A binder for this site on an integrase from Zoogloeaceae faced a mixed chemical problem. Aromatic and aliphatic side chains lay among arginines, an aspartate and polar backbone groups, on a surface assembled from loop, strand and helix. All contacts and outcomes described here were computed from predicted structures, and none was measured.

The target sequence was: MTASQIVARDAYIRTTRHDGRSTVTQHRVWDAERFLAAQQREAMERARKDNTPPDIVISATAEEYRRARN

The starting design, an 89-residue minibinder, was: VSKSIEELLEEEVDERVEKYLAAKLPSAEAYDKFQLFMSKLRKKMGLSEKEMEYMDEVGERAIRRLAREIGKRGDTSLYKYYFGDEELQ

Predicted complex (target, then binder):
């Protein structure tokens, strides 16, 4: 008997660069909260490697994604 | 043609699973890295809606395989998440 099922679902992330530009991206993931945390860690790692301010990575909505795409 | 999009997906995913198993990644790291890998692969391949549904199936099978193989080495947290069984004492 399969003990658990994991359903991939859409997750939306807003990434804001230090110059003020932001984008909203769509991802299909099993664990949106954990995915967001991992993306935040990667942004911090990139910032340290490049000696730049880190991108600000936060949760977004499907509506924000649609509006960003027009 | 010699390779379909489905075969390419399966090969790319299998290669990544083999890499994680060879690196002996712990459950938590394997899960986080694999979720990110699959997200990037979906964008890279430029898949249709139908192909994305197939890719979700490939990804689920692969993460379950990771859970089993890592569990065989004693690290059962991901295994218990997917298979839920009691631990042997």
């Amino acid at each position: 008997m399969t003990a658990s099922q994991i359903v991939a679902r859409d997750a939306y992330i807003r990434t804001t660069r230090h110059d003020g530009r932001s984008t909203v991206t769509q991802h299909r993931v099993w664990d949106a909260e954990r995915f967001l945390a991992a993306q935040q860690r990667e942004a911090m790692e990139r910032a340290r490697k490049d000696n730049t301010p880190p991108d600000i990575v936060i949760s977004a909505t499907a509506e924000e994604y649609r509006r960003a795409r027009n | 043609v010699s390779k379909s999009i489905e075969e390419l997906l399966e090969e790319e995913v299998d290669e990544r699973v083999e890499k994680y198993l060879a690196a002996k990644l712990p459950s938590a790291e394997a899960y986080d890295k694999f979720q990110l890998f699959m997200s990037k692969l979906r964008k890279k391949m430029g898949l249709s809606e139908k192909e994305m549904e197939y890719m979700d199936e490939v990804g689920e099978r692969a993460i379950r395989r990771l859970a089993r193989e890592i569990g065989k080495r004693g690290d059962t947290s991901l295994y218990k998440y997917y298979f839920g069984d009691e631990e042997l004492q």

Each variant was made from the running best and compared with it. Swaps always refer to the binder, and target residues are identified as such.

The swap A28->R, in helix 2, ranked worse than the starting design. The backbone of binder A28 had formed a hydrogen bond to target R34, whereas the variant could not be placed reliably on the target. Repulsion between the new arginine and target R34 was a plausible cause.

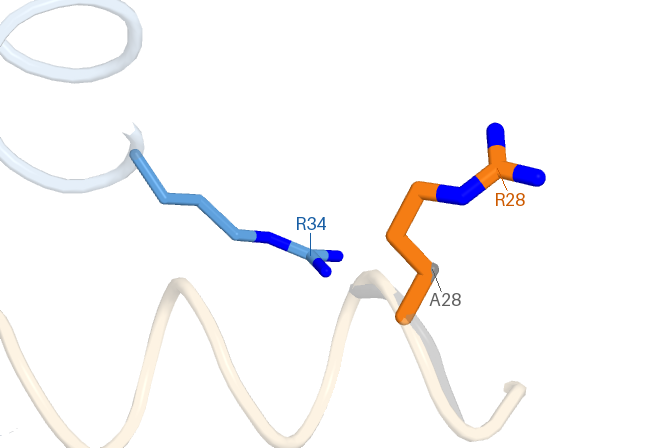
A28->R laid onto the earlier design's pose, with the old side chain in gray, the new one in orange and target R34 in blue. These views use one predicted model apiece and draw its polar contacts as dashes; a bond that most other predictions lack is treated as absent in the text.

With Q35->I, also in helix 2, predicted affinity decreased. The glutamine had rested against target V29, W30, D31 and F35 while hydrogen bonding to the backbone of W30 and D31. No dependable binding pose emerged for the variant, perhaps because an isoleucine side chain cannot make those bonds.

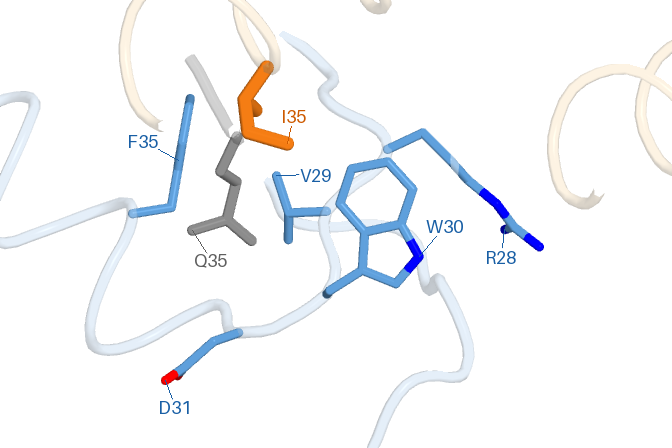
Q35->I with target R28, V29, W30, D31 and F35.

Q35->T + I63->A scored below the starting design. Threonine probably lacked the reach of glutamine toward the target backbone, and alanine removed most of a helix 3 side chain that had touched target W30. The placement of this variant was uncertain, and the effects of the swaps could not be separated.

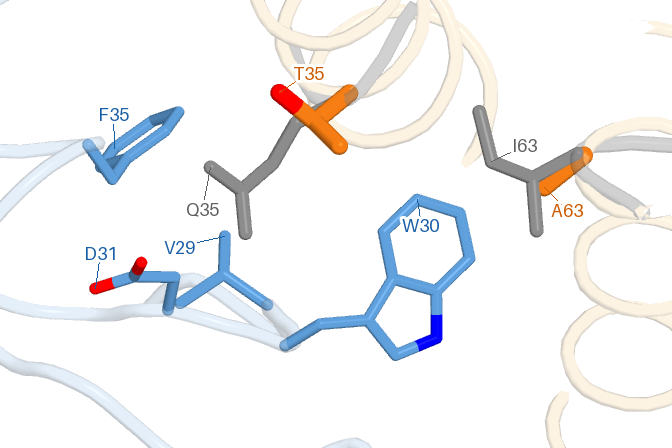
Q35->T + I63->A laid onto the earlier design's pose, with target V29, W30, D31 and F35.

F34->L + E57->R came out ahead in the prediction and became the running best. Leucine in helix 2 lay against target W30, as phenylalanine had, and neither residue at position 57 in helix 3 held a steady target contact. Elsewhere, binder Y82 gained contact with target Q5. These modest differences did not explain the gain or assign it to either swap.

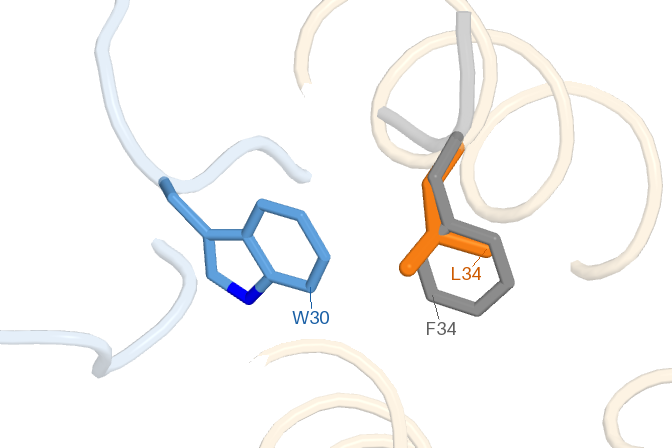
F34->L beside target W30.

The variant Q35->N ranked worse than this new running best. Asparagine retained the amide with which glutamine had bonded to the backbone of target W30 and D31, but on a side chain one methylene shorter. The prediction gave no trustworthy pose, suggesting that the amide was useful only at the proper reach.

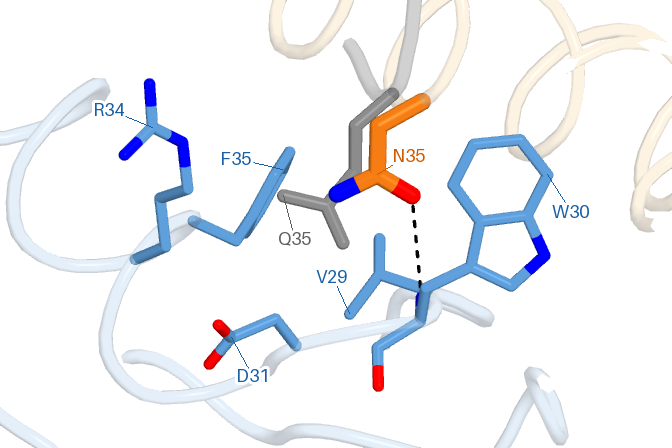
Q35->N with target V29, W30, D31, R34 and F35.

D32->E, in helix 2, decreased predicted affinity. The aspartate had leaned on target R34 and formed salt bridges with target R34 and R41. Although glutamate preserved the charge, the complex could no longer be modelled with confidence. The extra methylene may have carried the carboxylate away from a position suited to both arginines.

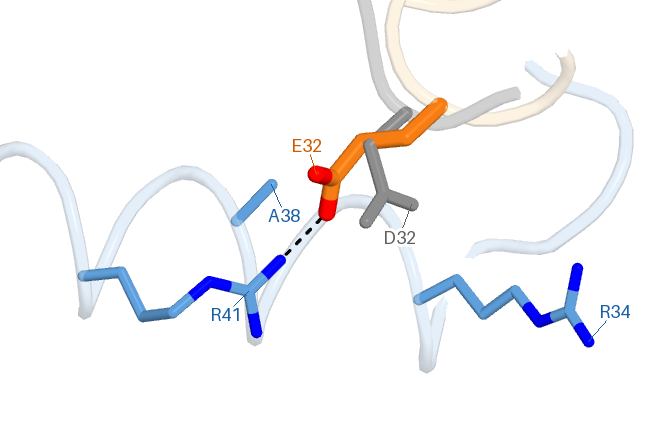
D32->E with target R34, A38 and R41.

L36->I scored about level with the running best and was not kept. Both isomers packed against target F35 from helix 2, so this contact appeared indifferent to where the side chain branched.

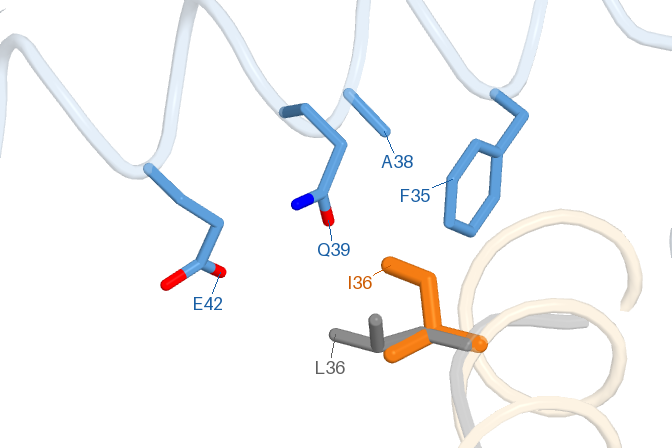
L36->I with target F35, A38, Q39 and E42.

For S39->N + F83->M, predicted affinity was essentially unchanged, and the running best stood. In helix 2, asparagine preserved the serine's hydrogen bond to target H27, packed against that residue and bonded to the backbone of target R28. However, binder K43 lost its bond to the backbone of target Q26, possibly offsetting those additions. Position 83, in helix 4, had no persistent contact before or after.

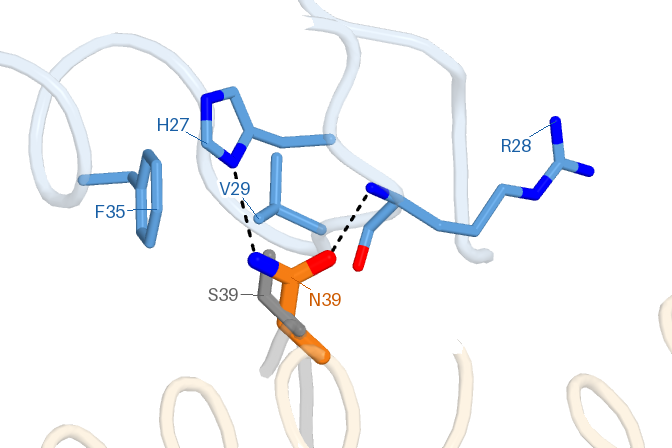
S39->N with target H27, R28, V29 and F35.

L36->E + E60->R ranked about the same as the running best and was set aside. Binder E36 still touched target F35 but brought a negative charge near target E42. In helix 3, R60 extended the glutamate's contact with target I6 to A3 and S4. Target R28 exchanged its salt bridge with binder D56 for one with binder E49, which also approached the like-charged target D10. Gains and losses may have cancelled.

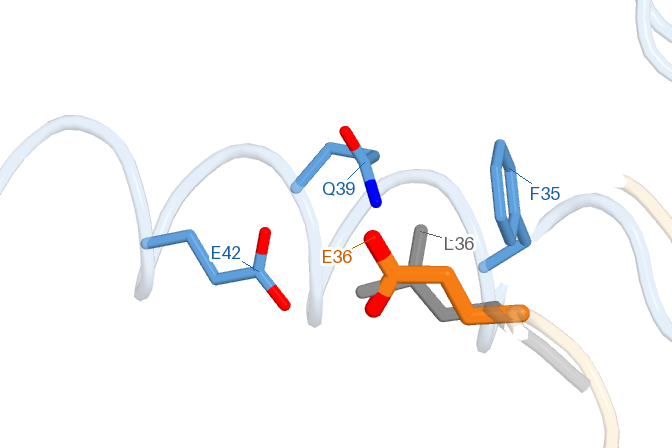
L36->E with target F35, Q39 and E42.

Q35->M came out behind in the prediction. Methionine offered similar length and flexibility to glutamine, but no amide for the backbone of target W30 and D31, and the variant found no reliable pose. Together with the asparagine result, this implied that the position needed both reach and hydrogen bonding.

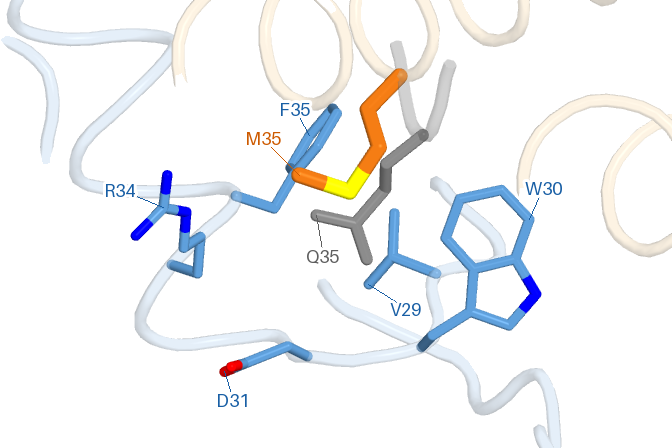
Q35->M with target V29, W30, D31, R34 and F35.

With R42->H + K43->N, in helix 2, predicted affinity increased greatly, and both swaps were carried forward. Binder R42 had lain against target R28, putting positive charges close together. Histidine, which is mostly neutral at physiological pH, kept the contact without that conflict. Asparagine maintained the lysine's hydrogen bond to the backbone of target Q26. Relief of repulsion was the likely explanation, although both swaps removed positive charge and neither was tested alone.

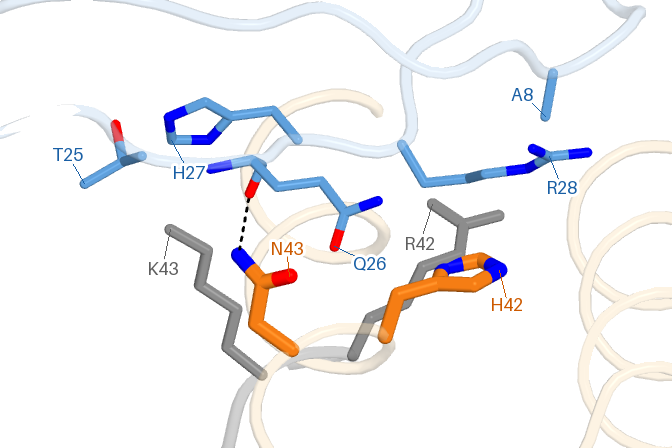
R42->H + K43->N with target A8, T25, Q26, H27 and R28.

Y31->F, in helix 2, left the ranking about where it was, so tyrosine stayed. Removing the hydroxyl eliminated a hydrogen bond to the backbone of target Q5, and the ring lost contact with target W30 while remaining against D31 and R34. Binder D56 gained a backbone hydrogen bond to target W30, among other shifts. The hydroxyl seemed dispensable in this setting.

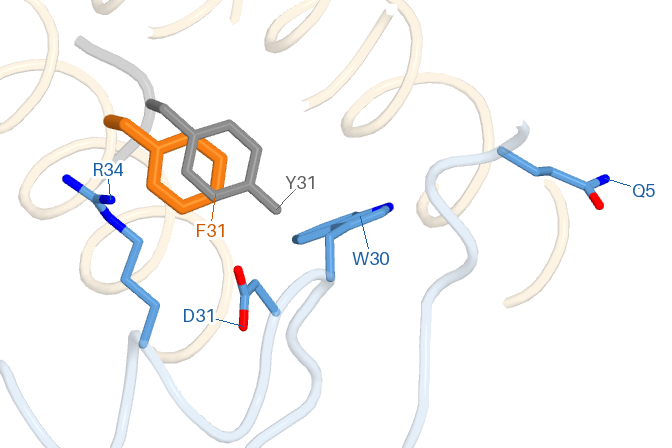
Y31->F with target Q5, W30, D31 and R34.

A28->L + E86->I scored above the running best and replaced it. Alanine had by now only grazed target R34, whereas leucine packed against it, and the loop residue 86 went from no stable contact to a faint one with target A3. Binder Y81 gained a hydrogen bond to target D31, while binder Y31 and L34 lost contact with target W30. Leucine may have suited the aliphatic stem of target R34 without the charge that arginine had brought to position 28, but its contribution was not isolated.

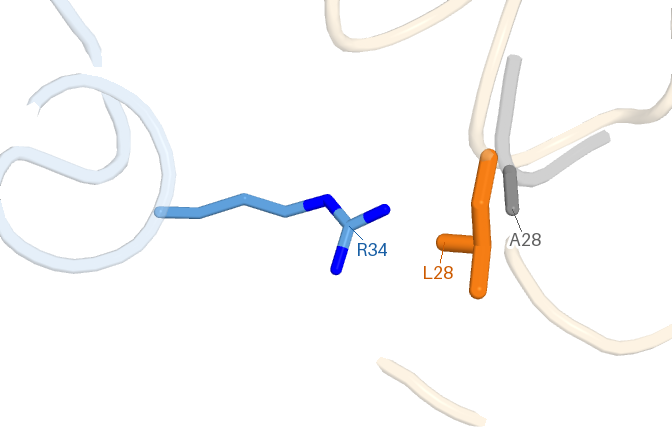
A28->L beside target R34.

The pair H42->Y + D85->E ranked worse. Tyrosine sat against target R28, as histidine had, and the loop residue 85 lost a marginal contact with target M1. Elsewhere, packing was gained on target W30 and F35 but lost on target A3, A8 and D31. The larger ring may have shifted the binder, though the contacts offered no clear cause.

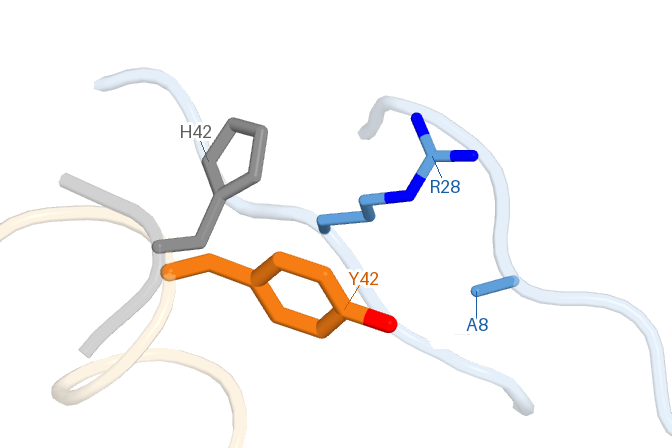
H42->Y with target A8 and R28.

Predicted affinity decreased with D32->Y + M55->Y. Binder Y32 gave up the aspartate's salt bridge to target R34, instead contacting target F35, A38 and E42 and hydrogen bonding to target Q39 and E42. In helix 3, where methionine had only brushed target W30, Y55 packed against target R28 and W30 and bonded to the R28 backbone. The added contacts possibly failed to repay the lost salt bridge, a reading consistent with the earlier sensitivity of position 32.

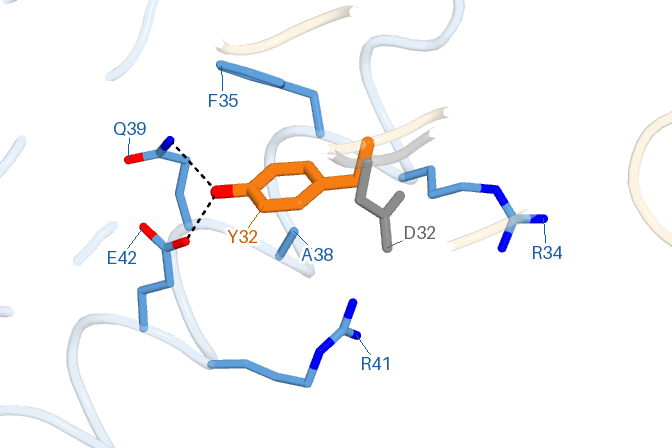
D32->Y with target R34, F35, A38, Q39, R41 and E42.

I63->V + Y82->G came out roughly even in the prediction and was not adopted. Valine kept the isoleucine's contact with target W30 but no longer reached target I6. Glycine in helix 4 also gave up I6, only skimming target T2, A3 and S4. Meanwhile, binder Y31 gained hydrogen bonds to target W30 and D31, which may have compensated for the smaller side chains.

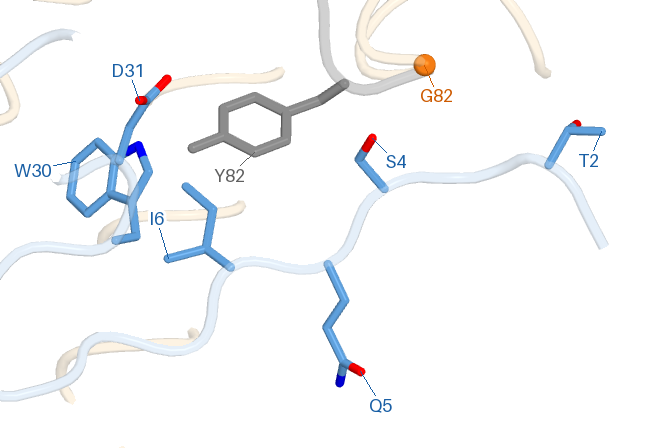
Y82->G with target T2, S4, Q5, I6, W30 and D31.

Q35->M + S39->W scored far below the running best. Methionine spread across target V29, W30, D31, R34 and F35 but made none of the glutamine's backbone hydrogen bonds. Tryptophan traded the serine's bond to target H27 for packing on target Q26, H27 and F35. Nearby, binder H42 lost target R28 and binder N43 lost its bond to target Q26. Methionine had already been unfavorable alone, and the bulky indole may have compounded the damage by displacing its neighbors.

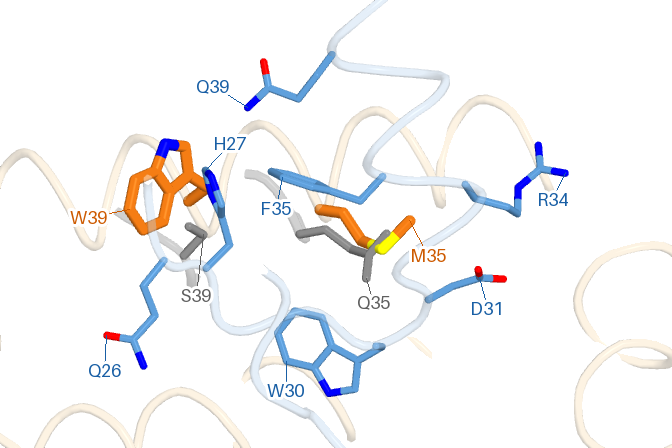
Q35->M + S39->W with target Q26, H27, W30, D31, R34 and F35.

G59->A, in helix 3, ranked better and was retained. Glycine had scarcely reached target W30, whereas alanine packed against it. Binder Y31 also gained packing on W30 and hydrogen bonds to target W30 and D31, although binder S39 and N43 lost their bonds to target H27 and Q26, respectively. The added methyl group probably filled a small space beside the indole, and it may also have steadied the helix.

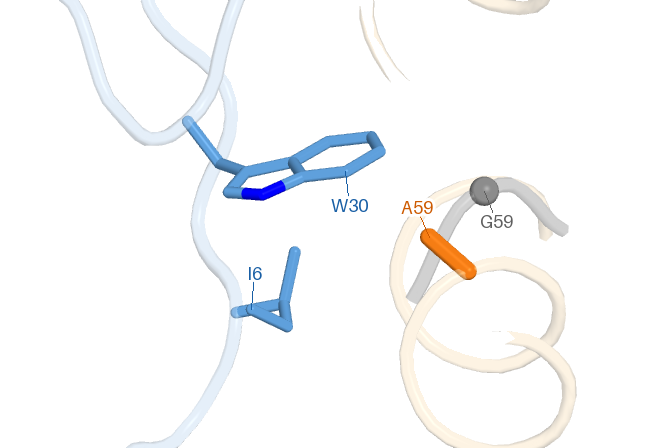
G59->A with target I6 and W30.

The overall best design carried A28->L + F34->L + R42->H + K43->N + E57->R + G59->A + E86->I. It ranked far better than the start, and its interface was predicted with confidence.

Its sequence was: VSKSIEELLEEEVDERVEKYLAAKLPSLEAYDKLQLFMSKLHNKMGLSEKEMEYMDRVAERAIRRLAREIGKRGDTSLYKYYFGDIELQ

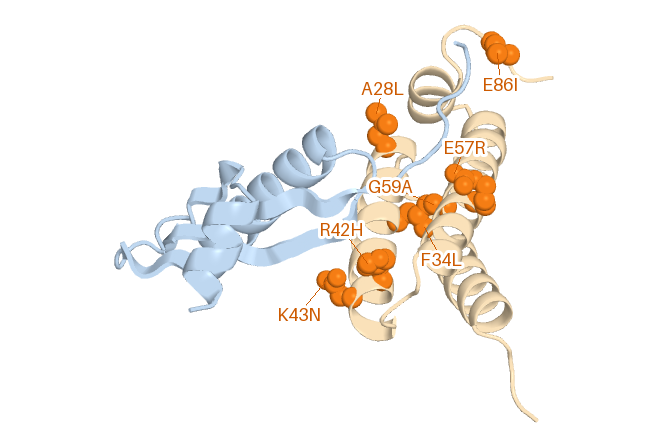
The whole final complex, with the target in pale blue, the binder in pale orange and side chains that differ from the start as orange spheres.

The predictions favored a binder that surrounded target W30 with close packing and satisfied the adjacent backbone. Binder Y31, L34, M38, A59 and I63 supplied the packing, with alanine preferred to glycine at position 59. Binder Q35 supplied the backbone hydrogen bonds, and every variant that replaced it fell behind. Around target R34 and R41, the favored arrangement was a short acid, binder D32, forming salt bridges, with a nonpolar L28 resting on R34. Binder L36 covered target F35, helices 3 and 4 engaged the target's N-terminal loop around I6, and the largely neutral H42 and N43 were strongly preferred to a basic pair near target R28.

The predictions disfavored arginine at binder positions 28 and 42, where it would face target arginines, as well as longer side chains at 32 and shorter or nonpolar ones at 35. Tryptophan at 39 and tyrosine at 42 were also suspect, although each was tried only alongside another swap. Positions 31, 36 and 82 appeared more tolerant. Extra contacts alone were a poor guide, and the better designs added compact nonpolar packing and shed like-charge conflict while keeping binder D32 and Q35 in place.